Student: The target is large ribosomal subunit protein uL10, from bacteria. Its sequence is: MTKGEDDMPKTKEQKGAVIDKLTSELKGTEFGVLTDFQGLSMSNLDDFRKKAREQGVKYTAVKSSLFDIAAKHAGLSGVQTAKTGKSYALAYGGQDEVSIAKLVHQFAKGSDNKVHIALGIVNGEVVPAETVTQLALLPSQKELLARVVGSLNAPASNFVYALNWNLQSFYNVIKAIQAKG

The starting minibinder is: LAGNERAMRALQAAHRRIRRPYANVGREIDRLAREGYDPDDVRRVRRAWERSARDADALYERMYASLLQTYRDWDNLLMVRNPERRRAAARRQ

Modelled complex:
Amino acid sequence: MTKGEDDMPKTKEQKGAVIDKLTSELKGTEFGVLTDFQGLSMSNLDDFRKKAREQGVKYTAVKSSLFDIAAKHAGLSGVQTAKTGKSYALAYGGQDEVSIAKLVHQFAKGSDNKVHIALGIVNGEVVPAETVTQLALLPSQKELLARVVGSLNAPASNFVYALNWNLQSFYNVIKAIQAKG
Amino acid sequence: LAGNERAMRALQAAHRRIRRPYANVGREIDRLAREGYDPDDVRRVRRAWERSARDADALYERMYASLLQTYRDWDNLLMVRNPERRRAAARRQ
């Protein structure tokens, strides 16, 4: 029940609730990416939201003024979106920071310069957009583990084995040439 | 990732150790030419030997680059996950 009858404080209450929710989400977010966008079609936005949902990633428009307040309350420094004139959305959830970074990076890349990564949030700290891009370029964690296992199969020994076989072959050829003549 | 540096050093050492055996083959081929063995046979084995030496260097470069890329990718991931690791990496540069 709201008190509602004079200066209807629902706008202040609604803003406070949004700020409180965003603050809580930012403090609890292991991996998140803030993007800006301009001139993006509703169809493209809906397509991306569907793709993100398939990976467990929420992509939610955020009011920049309320986001800046929530970021400050969550202890995040250097977040100032309200004066840029841009629209912002937060991607969060998912399985890990590489998967979210790849998802958002590919969306931005395919957006005809309408979507840009503004910053990332990793374990309660802000990281620059360049770091999010670096994450997007990494192999998945599963693929990295596979590469590590492959590198433990003694590359130096494999190199020596292959070359010793070649060296033996050359000495055999030399001996065959000598036997002819 | 310290074990990865050991693997790279071991590969590098193995690459260096192959130099002398390859040089020995080259000297044996040169001796065949001086002692008057079939010049077509000598030419064929020399070309194969030179190609094999280039292929060994190329194989080494590919293997070393793969090891290095794997460890760079892991270091980048860990740096993003751990702020203290990011600060330590910045001090090393």

Where does it sit?

Tutor: Mainly along the target's largely hydrophobic C-terminal helices. All structures and outcomes here are computed, with no experiment behind them. Residues we name from 97 upward are the target's; lower numbers are the binder's.

Student: Trial 1 makes V25A and R81K. V25 touches F170 and Y171; R81 contacts E97, N123 and Q141. What happens?

Tutor: Predicted binding is essentially unchanged, so the start remains the working design. A25 loses F170, and K81 loses Q141 and the E97 salt bridge, suggesting these contacts are dispensable.

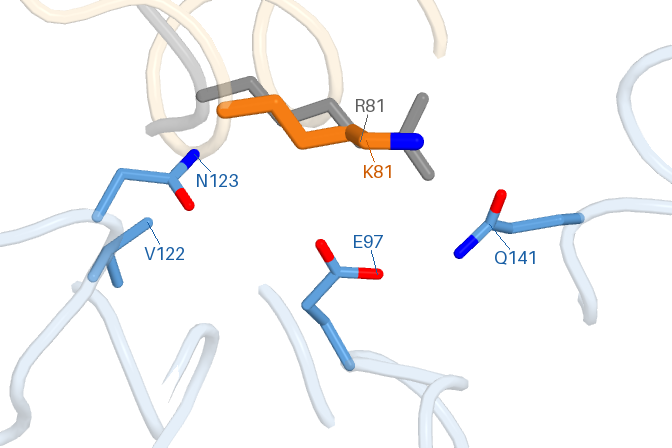
R81K near E97, N123 and Q141, with the old side chain gray, the new orange and target residues blue. These views use one predicted model apiece and draw its polar contacts as dashes; only those that persist from model to model count as bonds in the text.

Student: Trial 2 makes W74V, N76F and A88R. W74 lies against L144, L145 and V148, N76 meets L138, and A88 has no steady contact.

Tutor: Predicted affinity rises sharply, and all three carry forward. F76 spreads across T131, Q134, L135 and L138, while V74 keeps only L144 and R88 stays uninvolved. The ring's added packing probably outweighs the tryptophan's loss.

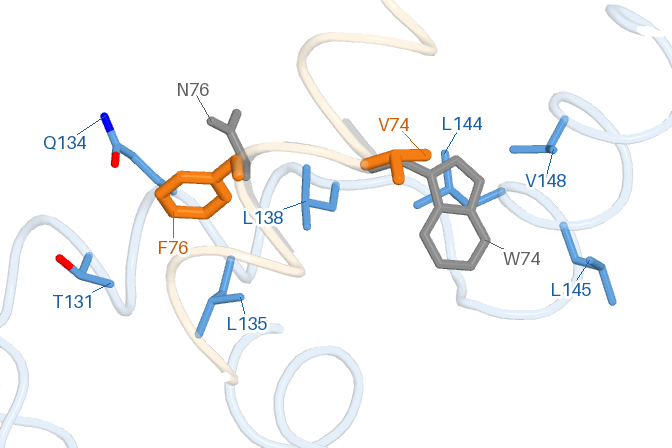
W74V and N76F beside L135, L138, L144 and V148.

Student: Trial 3 brings L11E and P21R. L11 rests on F159, and P21 on L167.

Tutor: The modelled interface improves, giving a new working design. E11 trades F159 for P155 and a hydrogen bond to the A156 backbone. R21 keeps L167 and hydrogen-bonds to N164. Either bond could contribute, as could removing a proline from a helix.

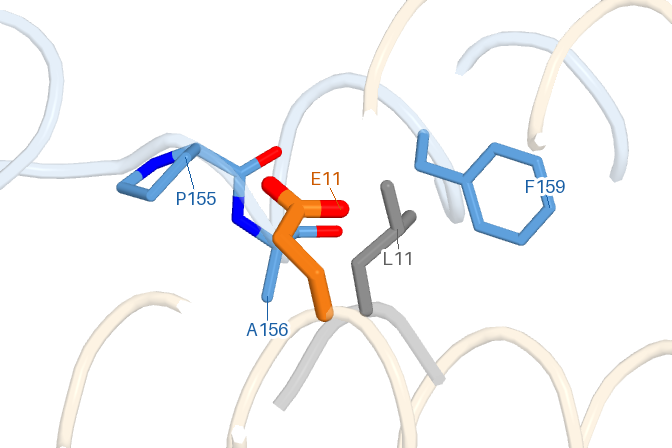
L11E near P155, A156 and F159.

Student: What about trial 4, D41E and D73Q? D41 touches I177 and pairs with K180; D73 meets L138 and L144.

Tutor: Predicted affinity holds level, and neither is kept. E41 preserves the charge and salt bridge, while Q73 adds P139 to no evident benefit.

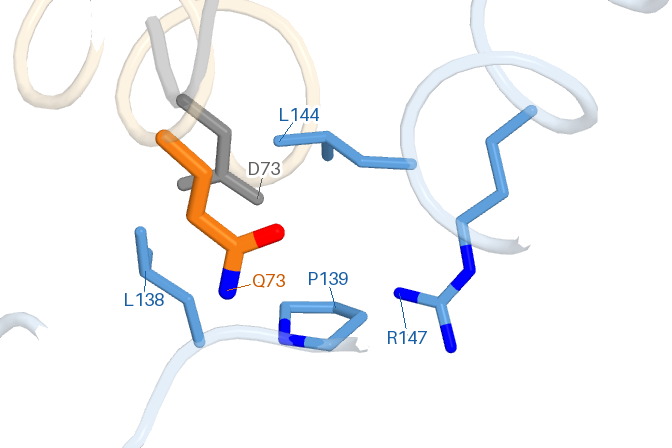
D73Q among L138, P139 and L144.

Student: Trial 5 has D41M and F76L, changing that K180 partner and the ring spanning T131, Q134, L135 and L138.

Tutor: Predicted binding is reduced. M41 cannot form the salt bridge, and the smaller L76 misses T131 and L135. Either loss could be responsible.

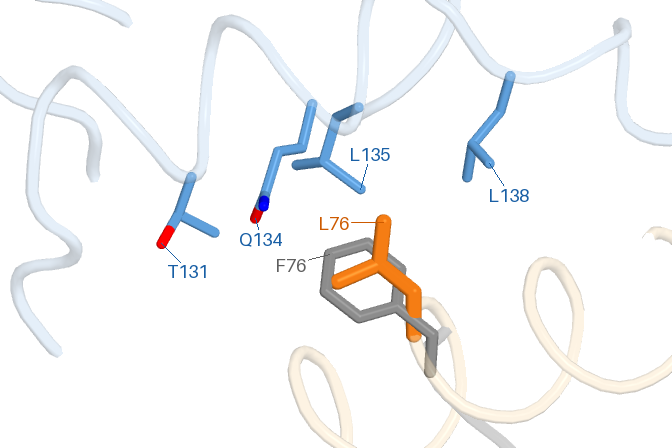
F76L beside T131, Q134, L135 and L138.

Student: Trial 6 combines Y37M and Y60F. Y37, in a loop, contacts I177, Q178 and G181; Y60 touches F159.

Tutor: The modelled interface deteriorates severely. The binder cannot be placed reliably, so there are no new contacts to explain why.

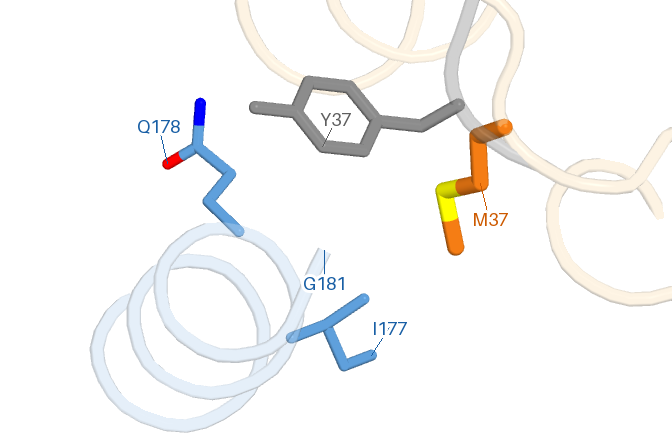
Y37M with I177, Q178 and G181.

Student: Trial 7 makes A14K, I18W and T70W. A14 grazes A156, F159 and V160; I18 meets F159, V160 and L163; T70 touches R147.

Tutor: Predicted affinity falls. K14 has no steady partner, and W18 retains only L163. W70 adds V148, but D73 and V74 lose L144. The bulkier side chains may disturb close packing.

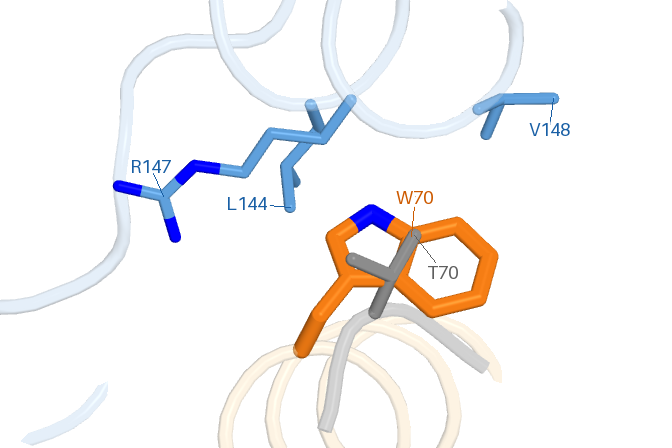
T70W near L144, R147 and V148.

Student: And trial 8, Y71P and V74I? Y71 touches V148 and hydrogen-bonds to S151, while V74 meets L144.

Tutor: Predicted binding is reduced. P71 loses both partners, and I74 merely brushes V148. Proline probably distorts the binder's second helix, since T70 and D73 also lose contacts.

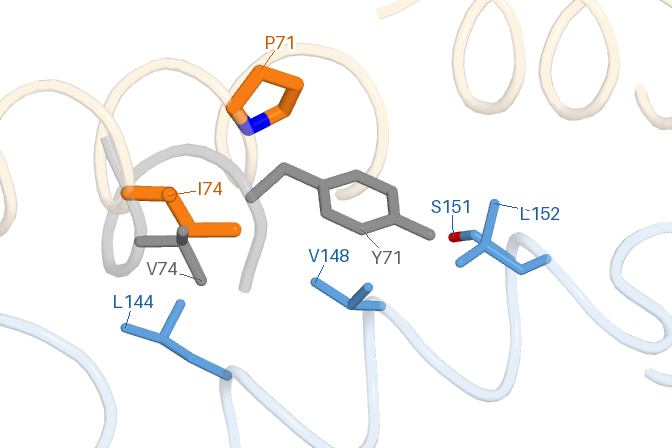
Y71P and V74I beside L144, V148 and S151.

Student: Trial 9 makes Y22F, A56V and M63S, at positions touching L167, L163 and F159 respectively.

Tutor: The modelled interface deteriorates. F22 and V56 keep their partners, but positions 63 and 60 both lose F159. Serine may be too short and polar to cover that ring.

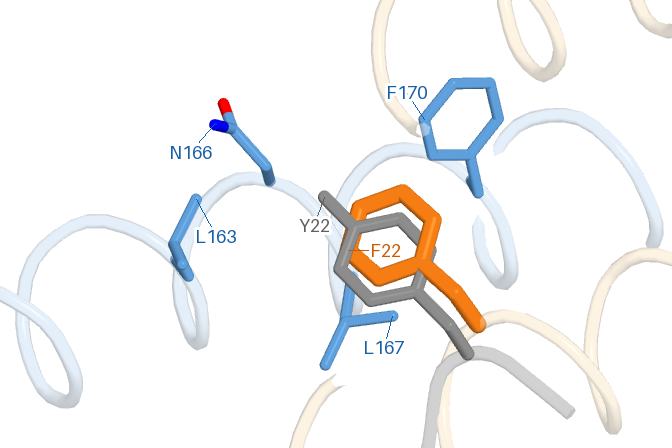
Y22F near L163, L167 and F170.

Student: Trial 10 brings R17K, L32I and R81Q. R17 skims V160, L32 meets I174, I177 and Q178, and R81 contacts E97, N123 and Q141.

Tutor: Predicted affinity hardly moves, so the working design stays. K17 has no steady contact, I32 keeps the same partners, and Q81 loses Q141 but hydrogen-bonds to E97. A charge at 81 seems unnecessary.

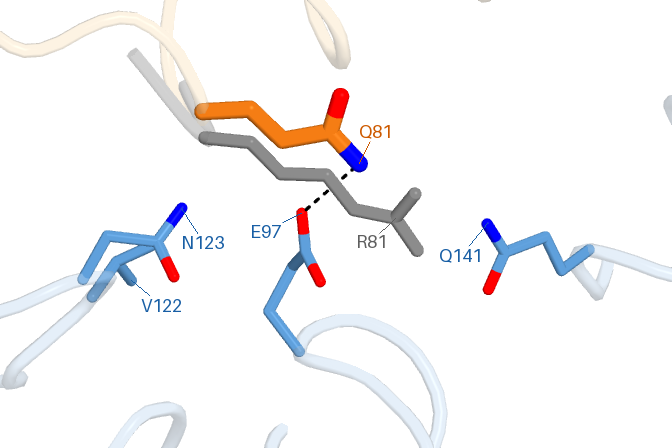
R81Q beside E97, N123 and Q141.

Student: Trial 11 makes E11L and V74W, both starting residues. E11 contacts P155 and A156; V74 touches L144.

Tutor: Predicted binding is improved, and both carry forward. L11 regains F159, and W74 covers L144, L145 and V148. Burying these hydrophobic surfaces probably helps, which suggests the earlier gains came from the accompanying changes.

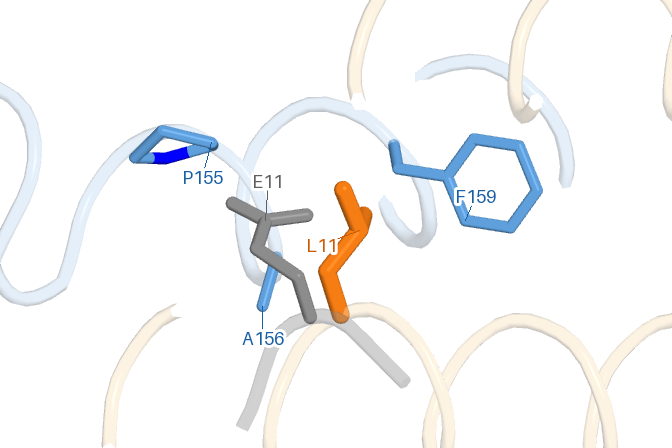
E11L near P155, A156 and F159.

Student: Trial 12 combines A7L, V25W and D38Y. A7 touches L152, V25 meets F170 and Y171, and D38 pairs with K180.

Tutor: Predicted affinity falls steeply. L7 adds P155 and W25 adds I174, but Y38 swaps the salt bridge for packing and a backbone hydrogen bond. R21 loses N164, and L32 loses I174 and Q178, perhaps because the tryptophan crowds its neighbours.

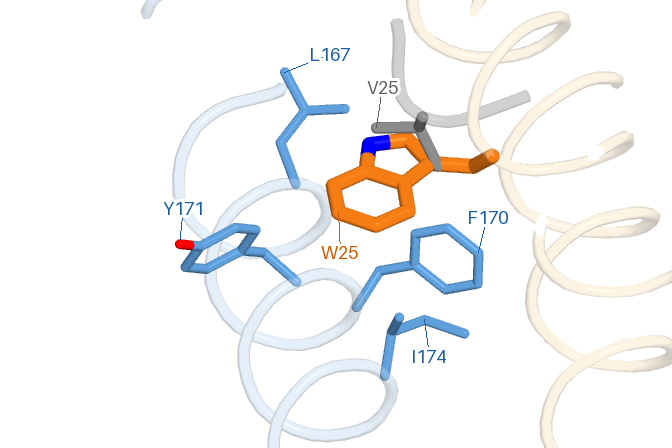
V25W among F170, Y171 and I174.

Student: How about trial 13, N24D, V45L and S52D? N24 grazes Y171, V45 meets F170, V173 and I177, and S52 touches F170.

Tutor: The modelled interface is about the same, and none is kept. All three retain their partners, which may explain the tolerance.

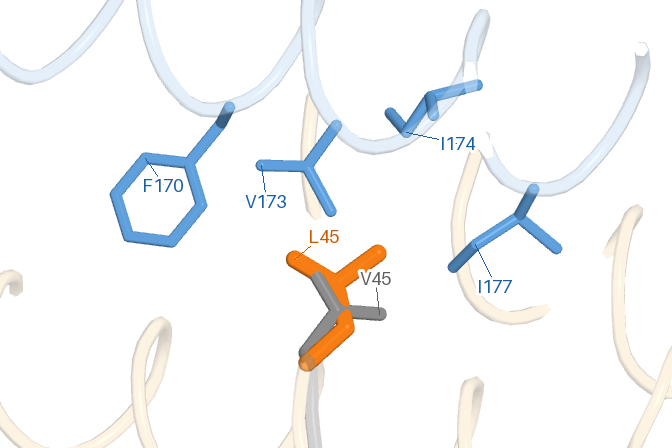
V45L beside F170, V173 and I177.

Student: Trial 14 pairs E28Q with Y60F. E28 brushes Y171 and I174; Y60 rests on F159.

Tutor: Predicted binding is effectively unchanged, so neither carries forward. Q28 skims I174, and F60 still meets F159. The hydroxyl looks dispensable, pointing to Y37M as the likelier cause in trial 6.

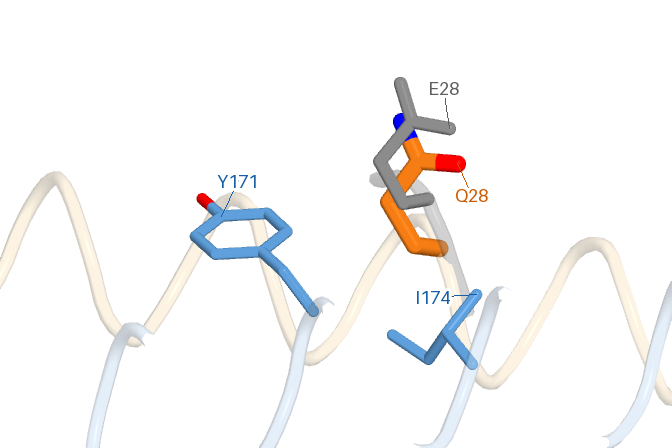
E28Q near Y171 and I174.

Student: Trial 15 makes V25I and W74V. V25 touches F170 and Y171, while W74 covers L144, L145 and V148.

Tutor: Predicted affinity falls. I25 adds L167, but V74 gives up L145 and V148. That lost coverage is the likely cause, consistent with trial 11, though neither trial isolates it.

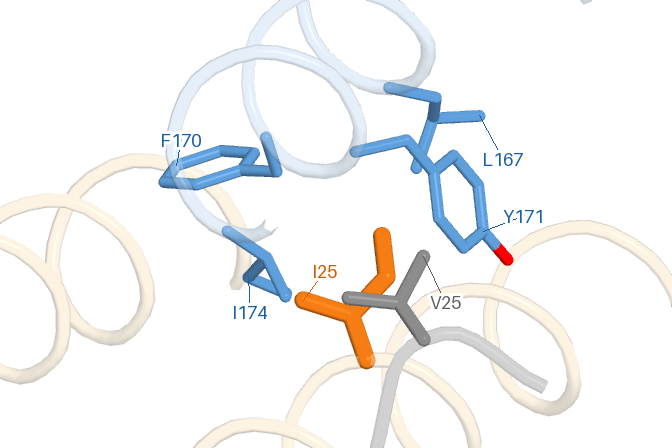
V25I beside L167, F170 and Y171.

Student: Trial 16 has D41E, Y60F and Y64F. D41 contacts I177 and K180, Y60 meets F159, and Y64 has no steady partner.

Tutor: Predicted affinity stays about level, and the working design stands. These conservative changes preserve their own contacts, while D38 loses its K180 salt bridge at little apparent cost.

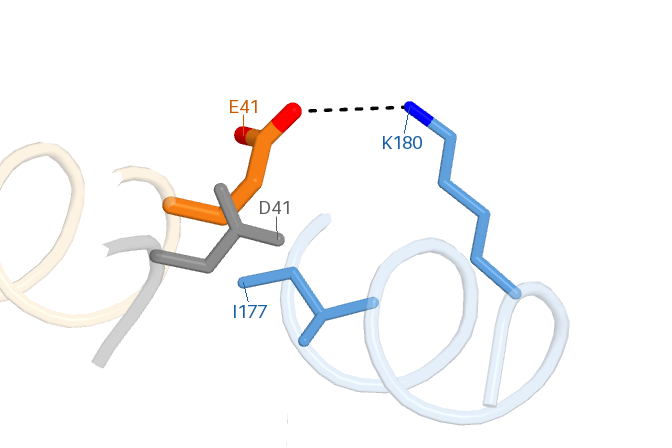
D41E with I177 and K180.

Student: Trial 17 makes A56G and L77S. A56 touches L163; L77 lies against E97 and L138.

Tutor: The modelled interface deteriorates. Both smaller residues only graze the target, so lost packing is a plausible reason. Glycine may also loosen the helix.

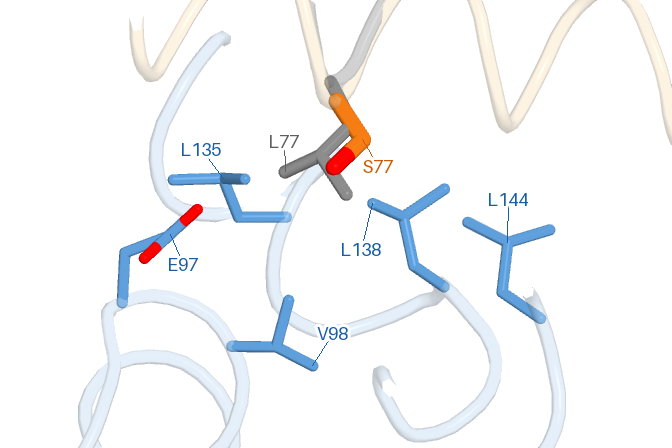
L77S near E97, L138 and L144.

Student: Which design comes out best overall?

Tutor: The one from trial 11, which differs from the start by P21R, N76F and A88R, with greatly improved predicted binding. Its sequence is: LAGNERAMRALQAAHRRIRRRYANVGREIDRLAREGYDPDDVRRVRRAWERSARDADALYERMYASLLQTYRDWDFLLMVRNPERRRRAARRQ

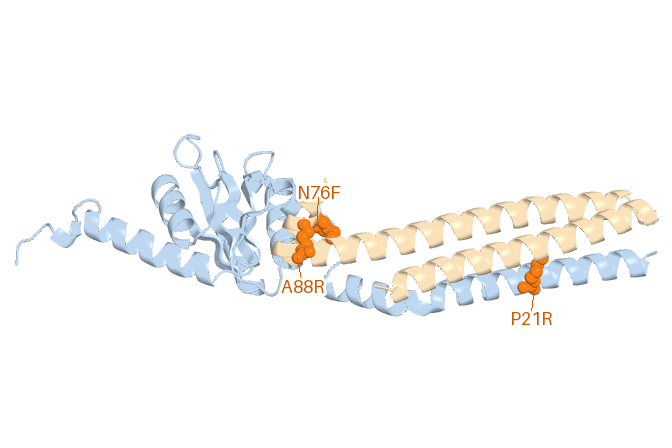
The final complex, target pale blue and binder pale orange, with side chains that differ from the start as orange spheres.

Student: So what does this target want from a binder?

Tutor: The predictions favor continuous hydrophobic coverage by two binder helices. That means large aromatics at 74 and 76, over L144, L145 and V148 and over L135 and L138, with leucine at 77. Nonpolar residues at 11, 18, 56 and 63 suit F159 and L163. Toward the target's tip, they favor arginine at 21 by N164, tyrosine at 37 against I177, and an acid at 41 facing K180.

Conservative changes at 32, 45 and 60 appear tolerated, as does losing the charge at 81. The predictions disfavor proline within these helices, tryptophan at 18 or 25, and shrinking 56, 63, 74, 76 or 77. Because every trial combines changes, each single-position preference remains an inference.